The target is a BrnT family toxin from Hyphomicrobiales, with the sequence: MSFEAEQVFLNEPLLVAGDERHSGSERRFHALGHAGNGRRLHITFTLRYDARLIRVISARDMSRKERAVYDQQD

The starting design is an 84-residue minibinder: MSEESEDDLELSHIKDKDGGRFEIALLKSSKGKIRVFLEDAKTESLMAMNYEEALEELRRMLEAGLISEEFVRDFIELYRRLAQ

A model of the two together, with the target as the first chain:
Amino acid sequence: MSFEAEQVFLNEPLLVAGDERHSGSERRFHALGHAGNGRRLHITFTLRYDARLIRVISARDMSRKERAVYDQQD
Amino acid sequence: MSEESEDDLELSHIKDKDGGRFEIALLKSSKGKIRVFLEDAKTESLMAMNYEEALEELRRMLEAGLISEEFVRDFIELYRRLAQ
């Protein structure tokens, strides 16, 4: 797991949203957050409760629209 | 060779005993910072909060009859154990 992805899940603000679980046995979620250096990231992830970890599927910079939503948070 | 800084983010969770609709997961960093996730299986939503925000949300849910006092107590105990 990348250092930046780890920081995203521990920094504020963090917006999470579910997608859908019908894509299989694994629920996928999306997160908008920032790393400690202020980089704004979109993370796709799953929660692996049985393995007790977060599995990061992808990480990228936020799009313009995503940043607009994210920046509305306090 | 002992590399204690290689630990992944640690995820711990509890379920509401009755119904199993809600799950709380706690994520702890190597620096001891803790993030709380509250999953509602019915709406398939996830909220990310700090400890104080989670307590406030759980209080509202308890007053609404959605969770038990035991669920809240289990959360507090888990958080305290991880915060050491």
């Amino acid at each position: 797991m990348s250092f930046e992805a780890e920081q995203v899940f521990l920094n504020e603000p963090l917006l999470v949203a579910g997608d859908e679980r019908h894509s299989g046995s694994e629920r996928r979620f999306h997160a908008l957050g920032h790393a400690g250096n202020g980089r704004r990231l979109h993370i796709t992830f799953t929660l692996r409760y049985d393995a007790r970890l977060i599995r990061v599927i992808s990480a990228r910079d936020m799009s313009r629209k995503e940043r607009a939503v994210y920046d509305q948070q306090d | 060779m002992s590399e204690e800084s290689e630990d992944d983010l640690e995820l711990s969770h509890i379920k509401d005993k009755d119904g199993g609709r809600f799950e709380i997961a706690l994520l702890k960093s190597s620096k001891g910072k803790i993030r709380v996730f509250l999953e509602d299986a019915k709406t398939e939503s996830l909220m990310a909060m700090n400890y104080e925000e989670a307590l406030e949300e759980l209080r509202r849910m308890l007053e609404a009859g959605l969770i038990s006092e035991e669920f809240v107590r289990d959360f507090i105990e888990l958080y305290r154990r991880l915060a050491q």

The site combines a target helix bearing E6, F9 and L10, the following loop, and strands bearing V16, F29, F45, L47, Y49 and I54. The binder lays its own sheet across this largely hydrophobic surface. All structures and effects described here are a model's predictions, plausible but untested by experiment. Each mutant is made from, and compared with, the best design so far, called the template.

## Mutant 1: L9F, E23I

Together, L9F and E23I are predicted to improve binding greatly. In the binder's first strand, L9 lies against target E6 and L10, and the larger phenylalanine also reaches target F9. In the third strand, isoleucine keeps glutamate's contact with target Y49 without its charge. Both plausibly suit these nonpolar surfaces, though their shares cannot be separated. This mutant becomes the template.

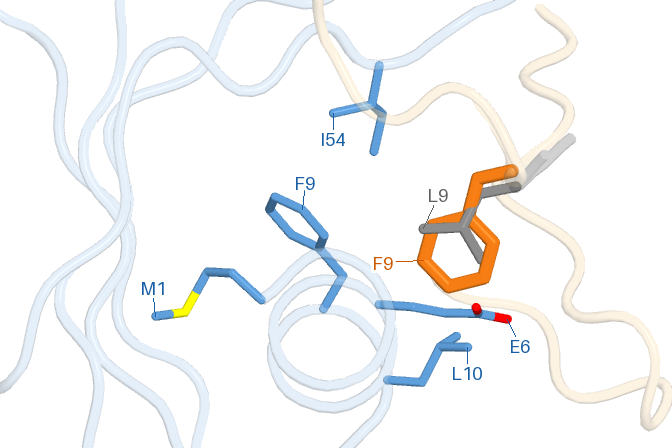
L9F with target E6, F9, L10 and I54, showing the old side chain in gray, the new in orange and the target in blue. In every panel, a dashed line is a polar contact in that particular model; a bond that most other predictions lack is treated as absent in the text.

## Mutant 2: A48L

A48L brings a large predicted loss. The alanine, in the binder's fifth strand, rests on target L14 and V16, and with leucine there the binder cannot be placed reliably. The space probably admits only a small side chain.

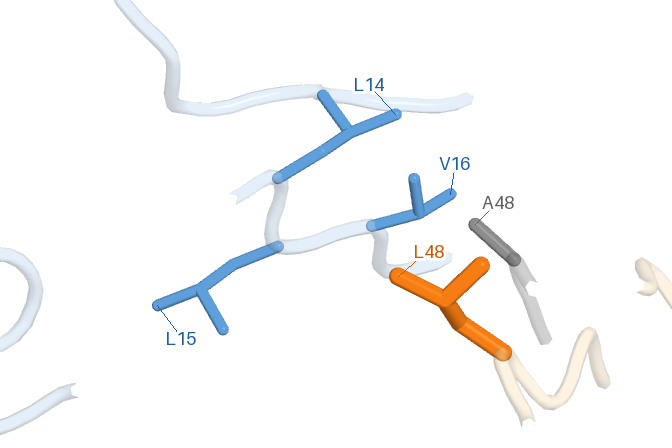
A48L beside target L14, L15 and V16.

## Mutant 3: L27V, E39S

The pair L27V and E39S scores far below the template. Binder L27 normally meets target F9 and I54, while E39, in the fourth strand, forms a salt bridge with target R27 and a hydrogen bond with Y49. No dependable complex emerges, perhaps because the shorter side chains cannot reach these partners.

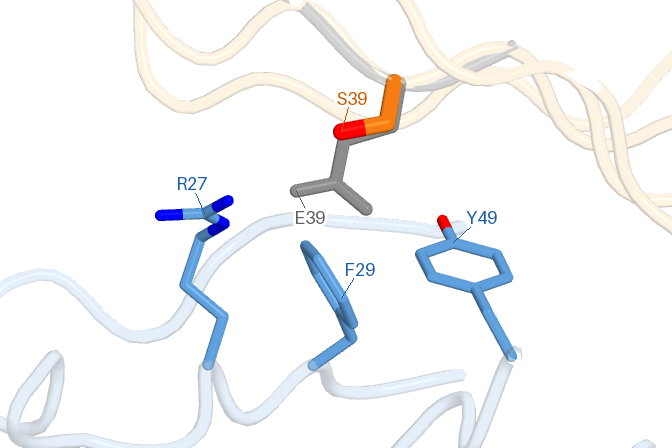
E39S, superimposed on the template's pose, with target R27, F29 and Y49.

## Mutant 4: K33Y, E39R

K33Y with E39R is predicted to be strongly deleterious. Binder position 33 only grazes the target before and after. Arginine at 39 still touches target F29 but loses the bonds to R27 and Y49. Charge reversal near target R27 is the likelier cause, although it is not tested alone.

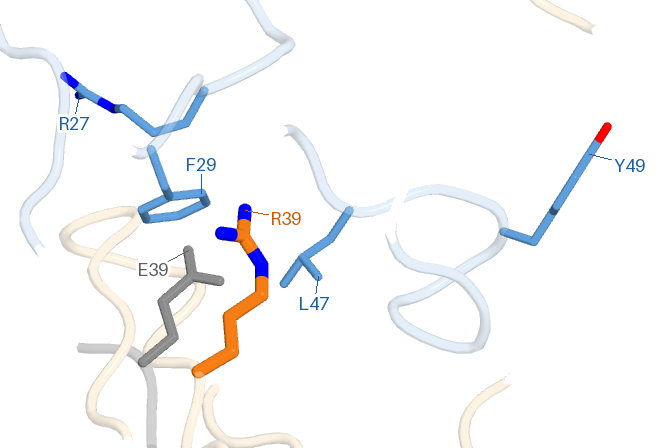
E39R among target R27, F29, L47 and Y49.

## Mutant 5: L27Y, E44F

Combining L27Y and E44F is predicted to impair binding. The tyrosine hydrogen-bonds to target E6 but gives up target F9. The phenylalanine, in the fifth strand, keeps glutamate's contact with target R27 and spreads onto G18, D19 and E20. A wider footprint thus need not mean a better design.

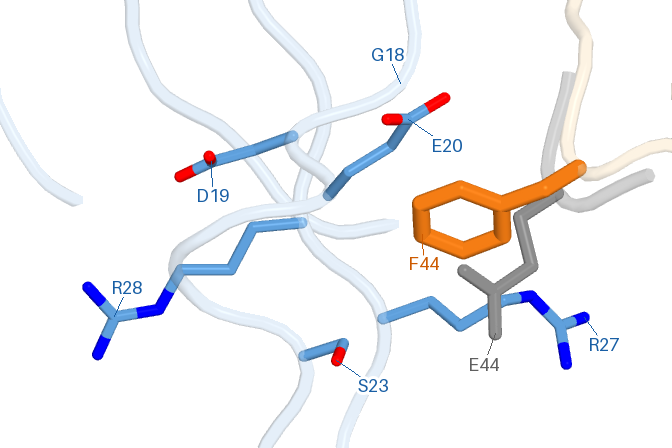
E44F near target G18, D19, E20 and R27.

## Mutant 6: R35Y

R35Y alone makes a much poorer predicted binder. From the fourth strand, the arginine hydrogen-bonds to the backbone of target F9 and N11, pairs with E12 and leans on L14. The mutant's placement is uncertain, presumably because tyrosine supplies neither the positive charge nor the multiple hydrogen-bond donors.

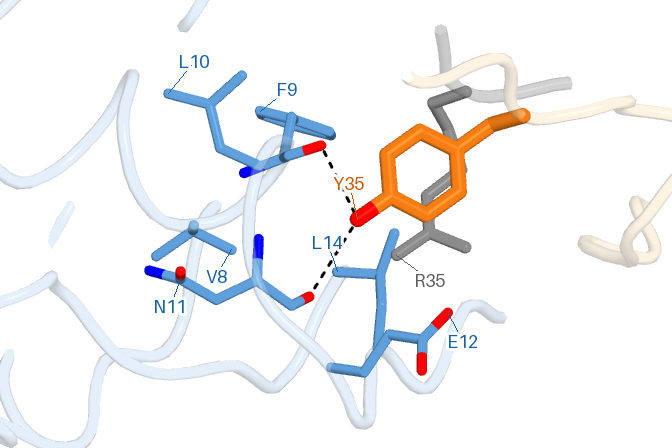
R35Y with target F9, N11, E12 and L14.

## Mutant 7: A25R

A large predicted loss follows from A25R. The alanine, in the binder's third strand, sits against target Y49, and the mutant has no convincing bound arrangement. A long, charged side chain probably crowds this close approach.

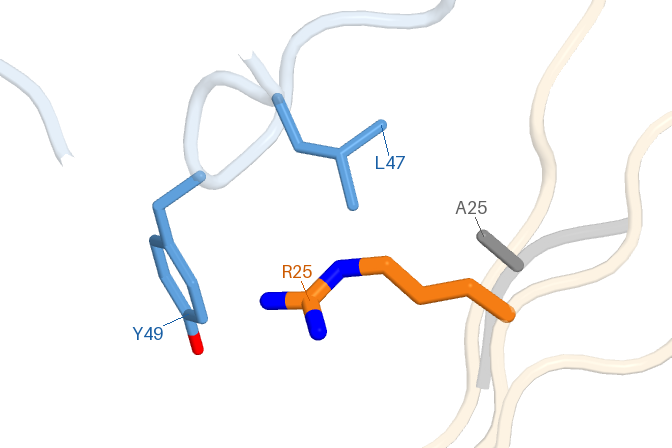
A25R beside target L47 and Y49.

## Mutant 8: E6A, H13R, F37W

The replacements E6A, H13R and F37W together score far below the template. Binder E6, in a loop, has no lasting target contact, whereas H13 touches target Y49 and F37 touches target I54. Added charge or bulk at these contacts may be responsible, but without a reliable complex the cause remains open.

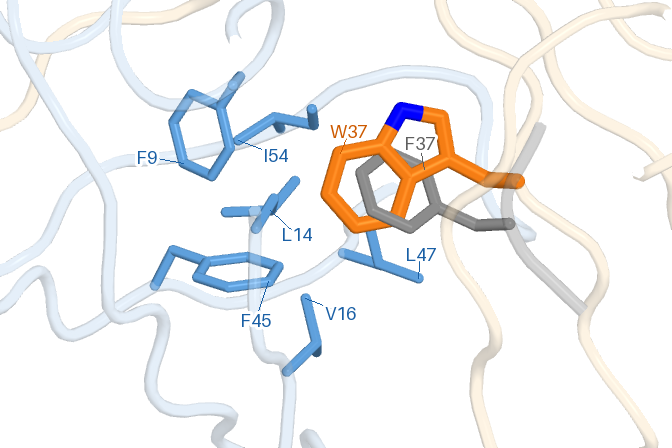
F37W among target F9, L14, V16 and I54.

## Mutant 9: L11Q, R35Y, E44Y

L11Q, R35Y and E44Y are jointly predicted to be deleterious. In a binder loop, glutamine exchanges leucine's packing against target L47, Y49 and I54 for hydrogen bonds to the target backbone. Binder Y35 lacks the salt bridge to target E12, Y44 adds a contact with target H22, and the binder shifts. Why the loss is milder than with R35Y alone is unclear.

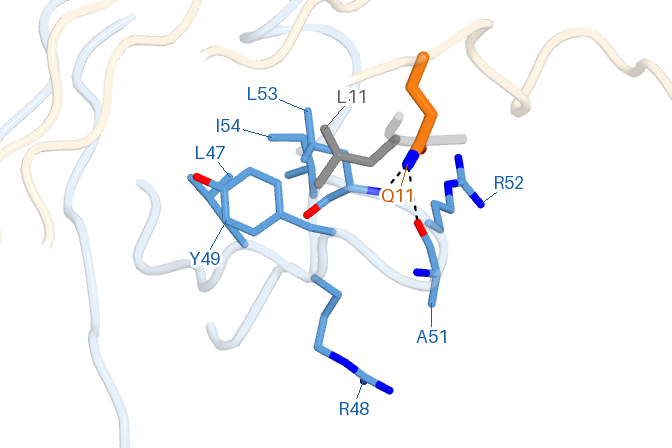
L11Q with target L47, Y49, A51, R52, L53 and I54.

## Mutant 10: S30P

S30P is predicted to impair binding severely. This binder loop position merely brushes target E6 with either residue, so local contacts do not explain the result. Proline may distort the loop and adjoining strands, which would fit the loss of packing between binder E39 and target Y49.

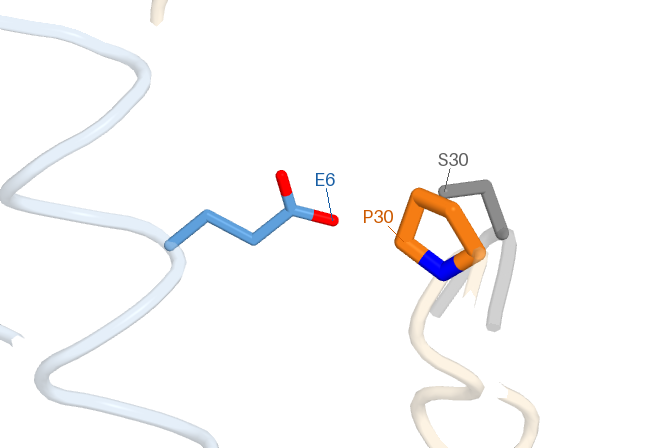
S30P near target E6.

## Mutant 11: E6K, E44N, L46R

With E6K, E44N and L46R, the design is a far poorer predicted binder. In the template, binder E6 has no stable partner, E44 touches target R27, and L46 nestles among target V16, F29, F45 and L47. The mutant cannot be positioned with confidence. A charge in that hydrophobic patch is the chief suspect, though the other replacements may contribute.

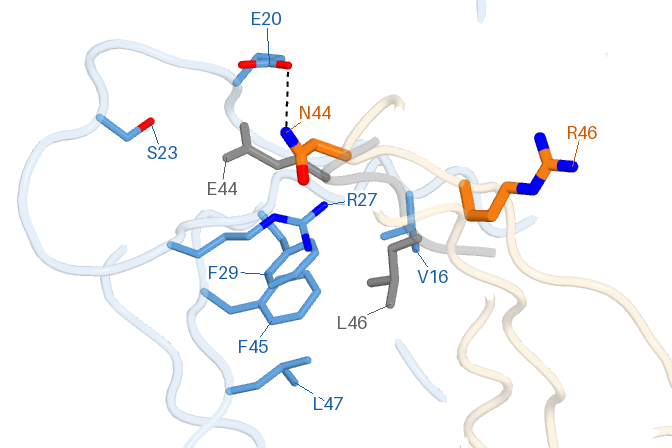
L46R and E44N with target V16, R27, F29, F45 and L47.

## Mutant 12: L11R

L11R scores far below the template. The leucine contacts target L47, Y49, R52, L53 and I54, and its backbone bonds to that of R52. Arginine leaves no trustworthy complex. Taken with the glutamine of mutant 9, this suggests that the position needs a nonpolar side chain.

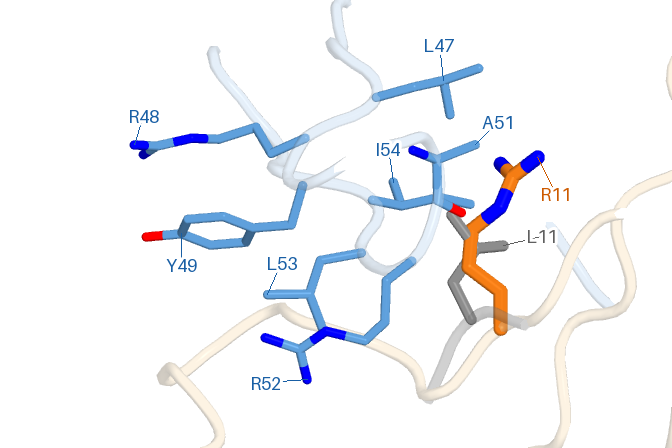
L11R among target L47, Y49, R52, L53 and I54.

## Mutant 13: D8T

D8T gives a predicted loss. The aspartate, in the binder's first strand, lies near the similarly charged target E6, and threonine makes no persistent contact. Removing a repulsion might be expected to help, so these contacts leave the outcome unexplained.

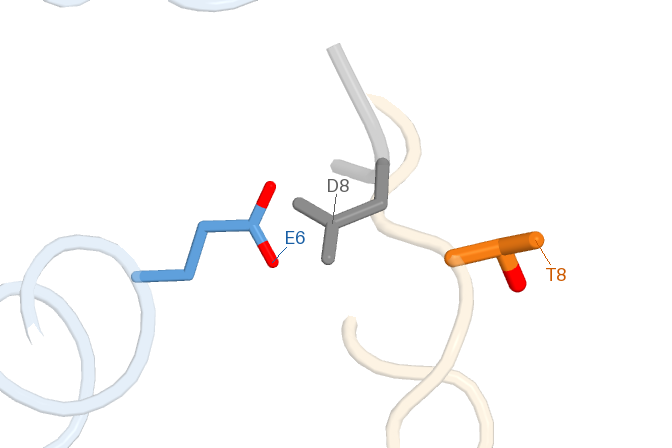
D8T near target E6.

## Mutant 14: E44G

E44G is predicted to be beneficial, and is carried forward. Where glutamate lay against target R27, glycine only skims G18, D19, R27 and F29. The backbone of binder A41 now hydrogen-bonds to target R27, and binder L27 reaches target L10. Removing the side chain may let the target arginine settle against the binder's main chain.

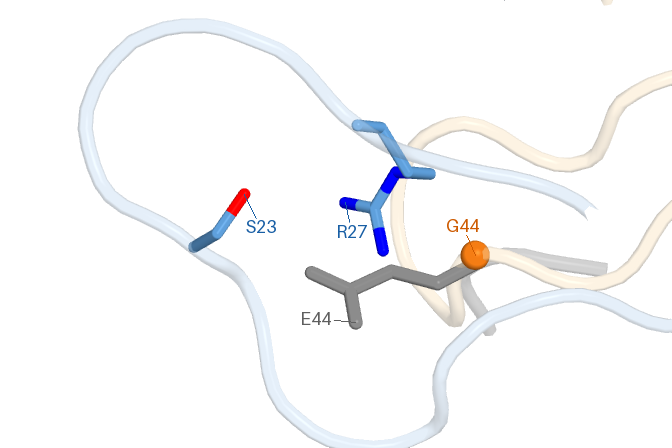
E44G beside target S23 and R27.

## Mutant 15: S2P, E6P, E10P

S2P, E6P and E10P together yield a predicted gain and enter the template. Binder loop positions 2 and 6 still make no regular target contact, and P10 gives up glutamate's salt bridge with target R52. However, binder D7 gains a backbone hydrogen bond with target V56, and D8 a salt bridge with target R55. The prolines may stiffen this segment in a shape suited to the target strand, but none can be credited individually.

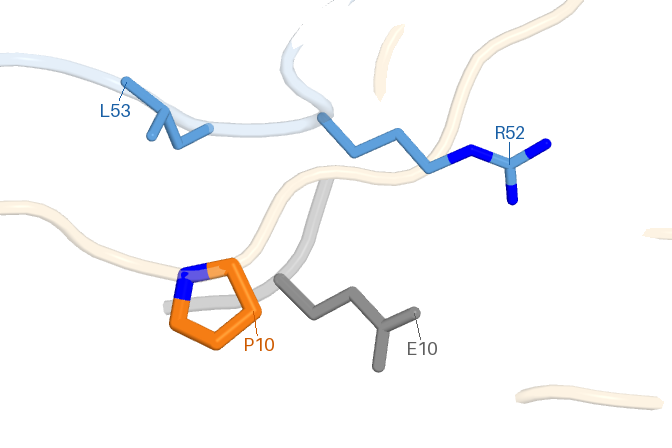
E10P beside target R52 and L53.

## Mutant 16: S29I, E39V

S29I with E39V is predicted to weaken binding greatly. Isoleucine, in the third strand, keeps serine's contact with target L10 but not E6. Valine forfeits the bonds to target R27 and Y49, and the binder moves. Every mutant lacking binder E39 has fared badly, which implicates the glutamate, although each carries a second replacement.

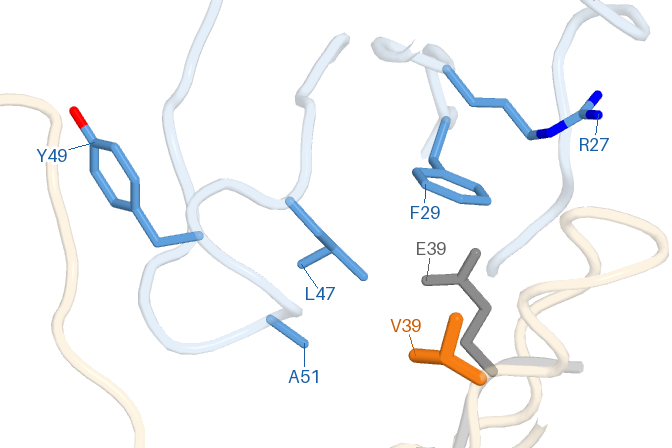
E39V with target R27, F29, L47, Y49 and A51.

## Mutant 17: H13W, I23V, F37Y

The combination of H13W, I23V and F37Y scores far below the template. Binder positions 13 and 23 stay on target Y49, with tryptophan adding a hydrogen bond to its backbone. Position 37 leaves target I54 for F9 and L14, and binder A48 loses target V16. The tyrosine's new bond to the target backbone may come at the expense of hydrophobic packing, but its effect is not isolated.

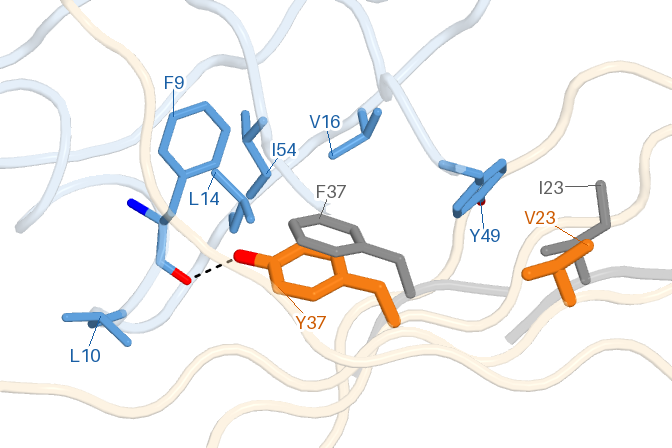
F37Y and I23V with target F9, L14, V16, Y49 and I54.

## Mutant 18: F9L, G44E, E56R

F9L, G44E and E56R produce a large predicted loss. Leucine at binder position 9 keeps the backbone bond to target I54 but loses the ring's contacts with target S2, A5 and V56. Binder E44 again rests on target R27, while helical position 56 has no steady partner either way. The two reversions probably account for the loss, in line with mutants 1 and 14, and the template is retained.

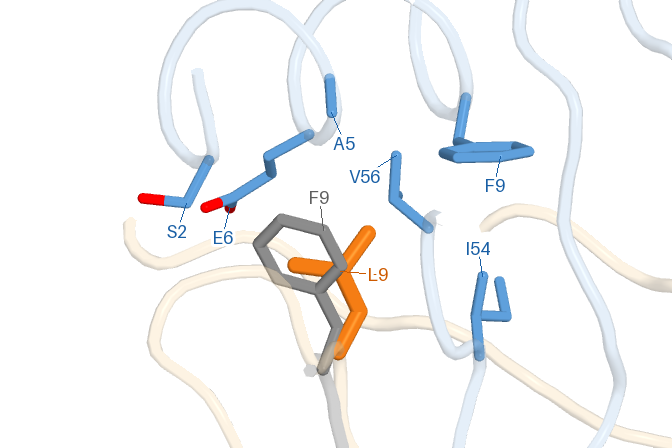
Binder F9L among target S2, A5, E6, F9, I54 and V56.

## What the target favors

The best design carries S2P, E6P, L9F, E10P, E23I and E44G. Its interface is modelled with confidence, and it is predicted to bind far better than the starting design.

Its sequence is: MPEESPDDFPLSHIKDKDGGRFIIALLKSSKGKIRVFLEDAKTGSLMAMNYEEALEELRRMLEAGLISEEFVRDFIELYRRLAQ

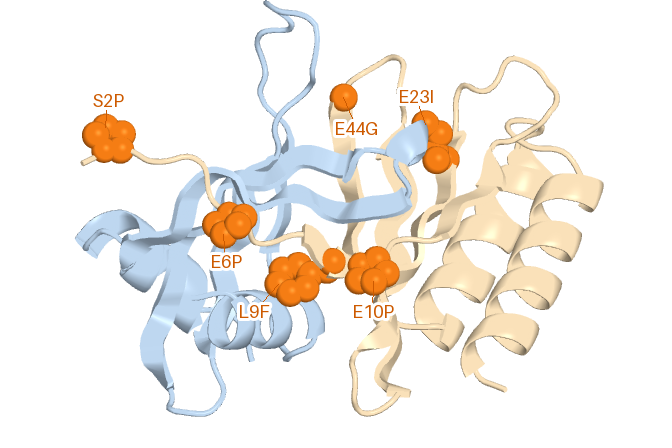
The final complex, with the target pale blue, the binder pale orange and the side chains changed from the start as orange spheres.

The predictions favor a binder with a closely fitted hydrophobic face: phenylalanine at 9 against the target helix, leucines at 11 and 46 on the target sheet, and L27 and F37 over target I54. Binder H13 and I23 meet target Y49, while positions 25 and 48 appear to need small side chains.

Around this face, they favor complementary charges, with binder R35 at target E12 and the nearby backbone, E39 at target R27 and Y49, and D8 at target R55. Glycine at binder position 44 and the N-terminal prolines, taken as a group, seem to help by letting their neighbors engage. The predictions argue against placing charge in the hydrophobic patches, adding bulk at the alanines, introducing proline at 30, or trading the polar bonds of R35 and E39 for other contacts.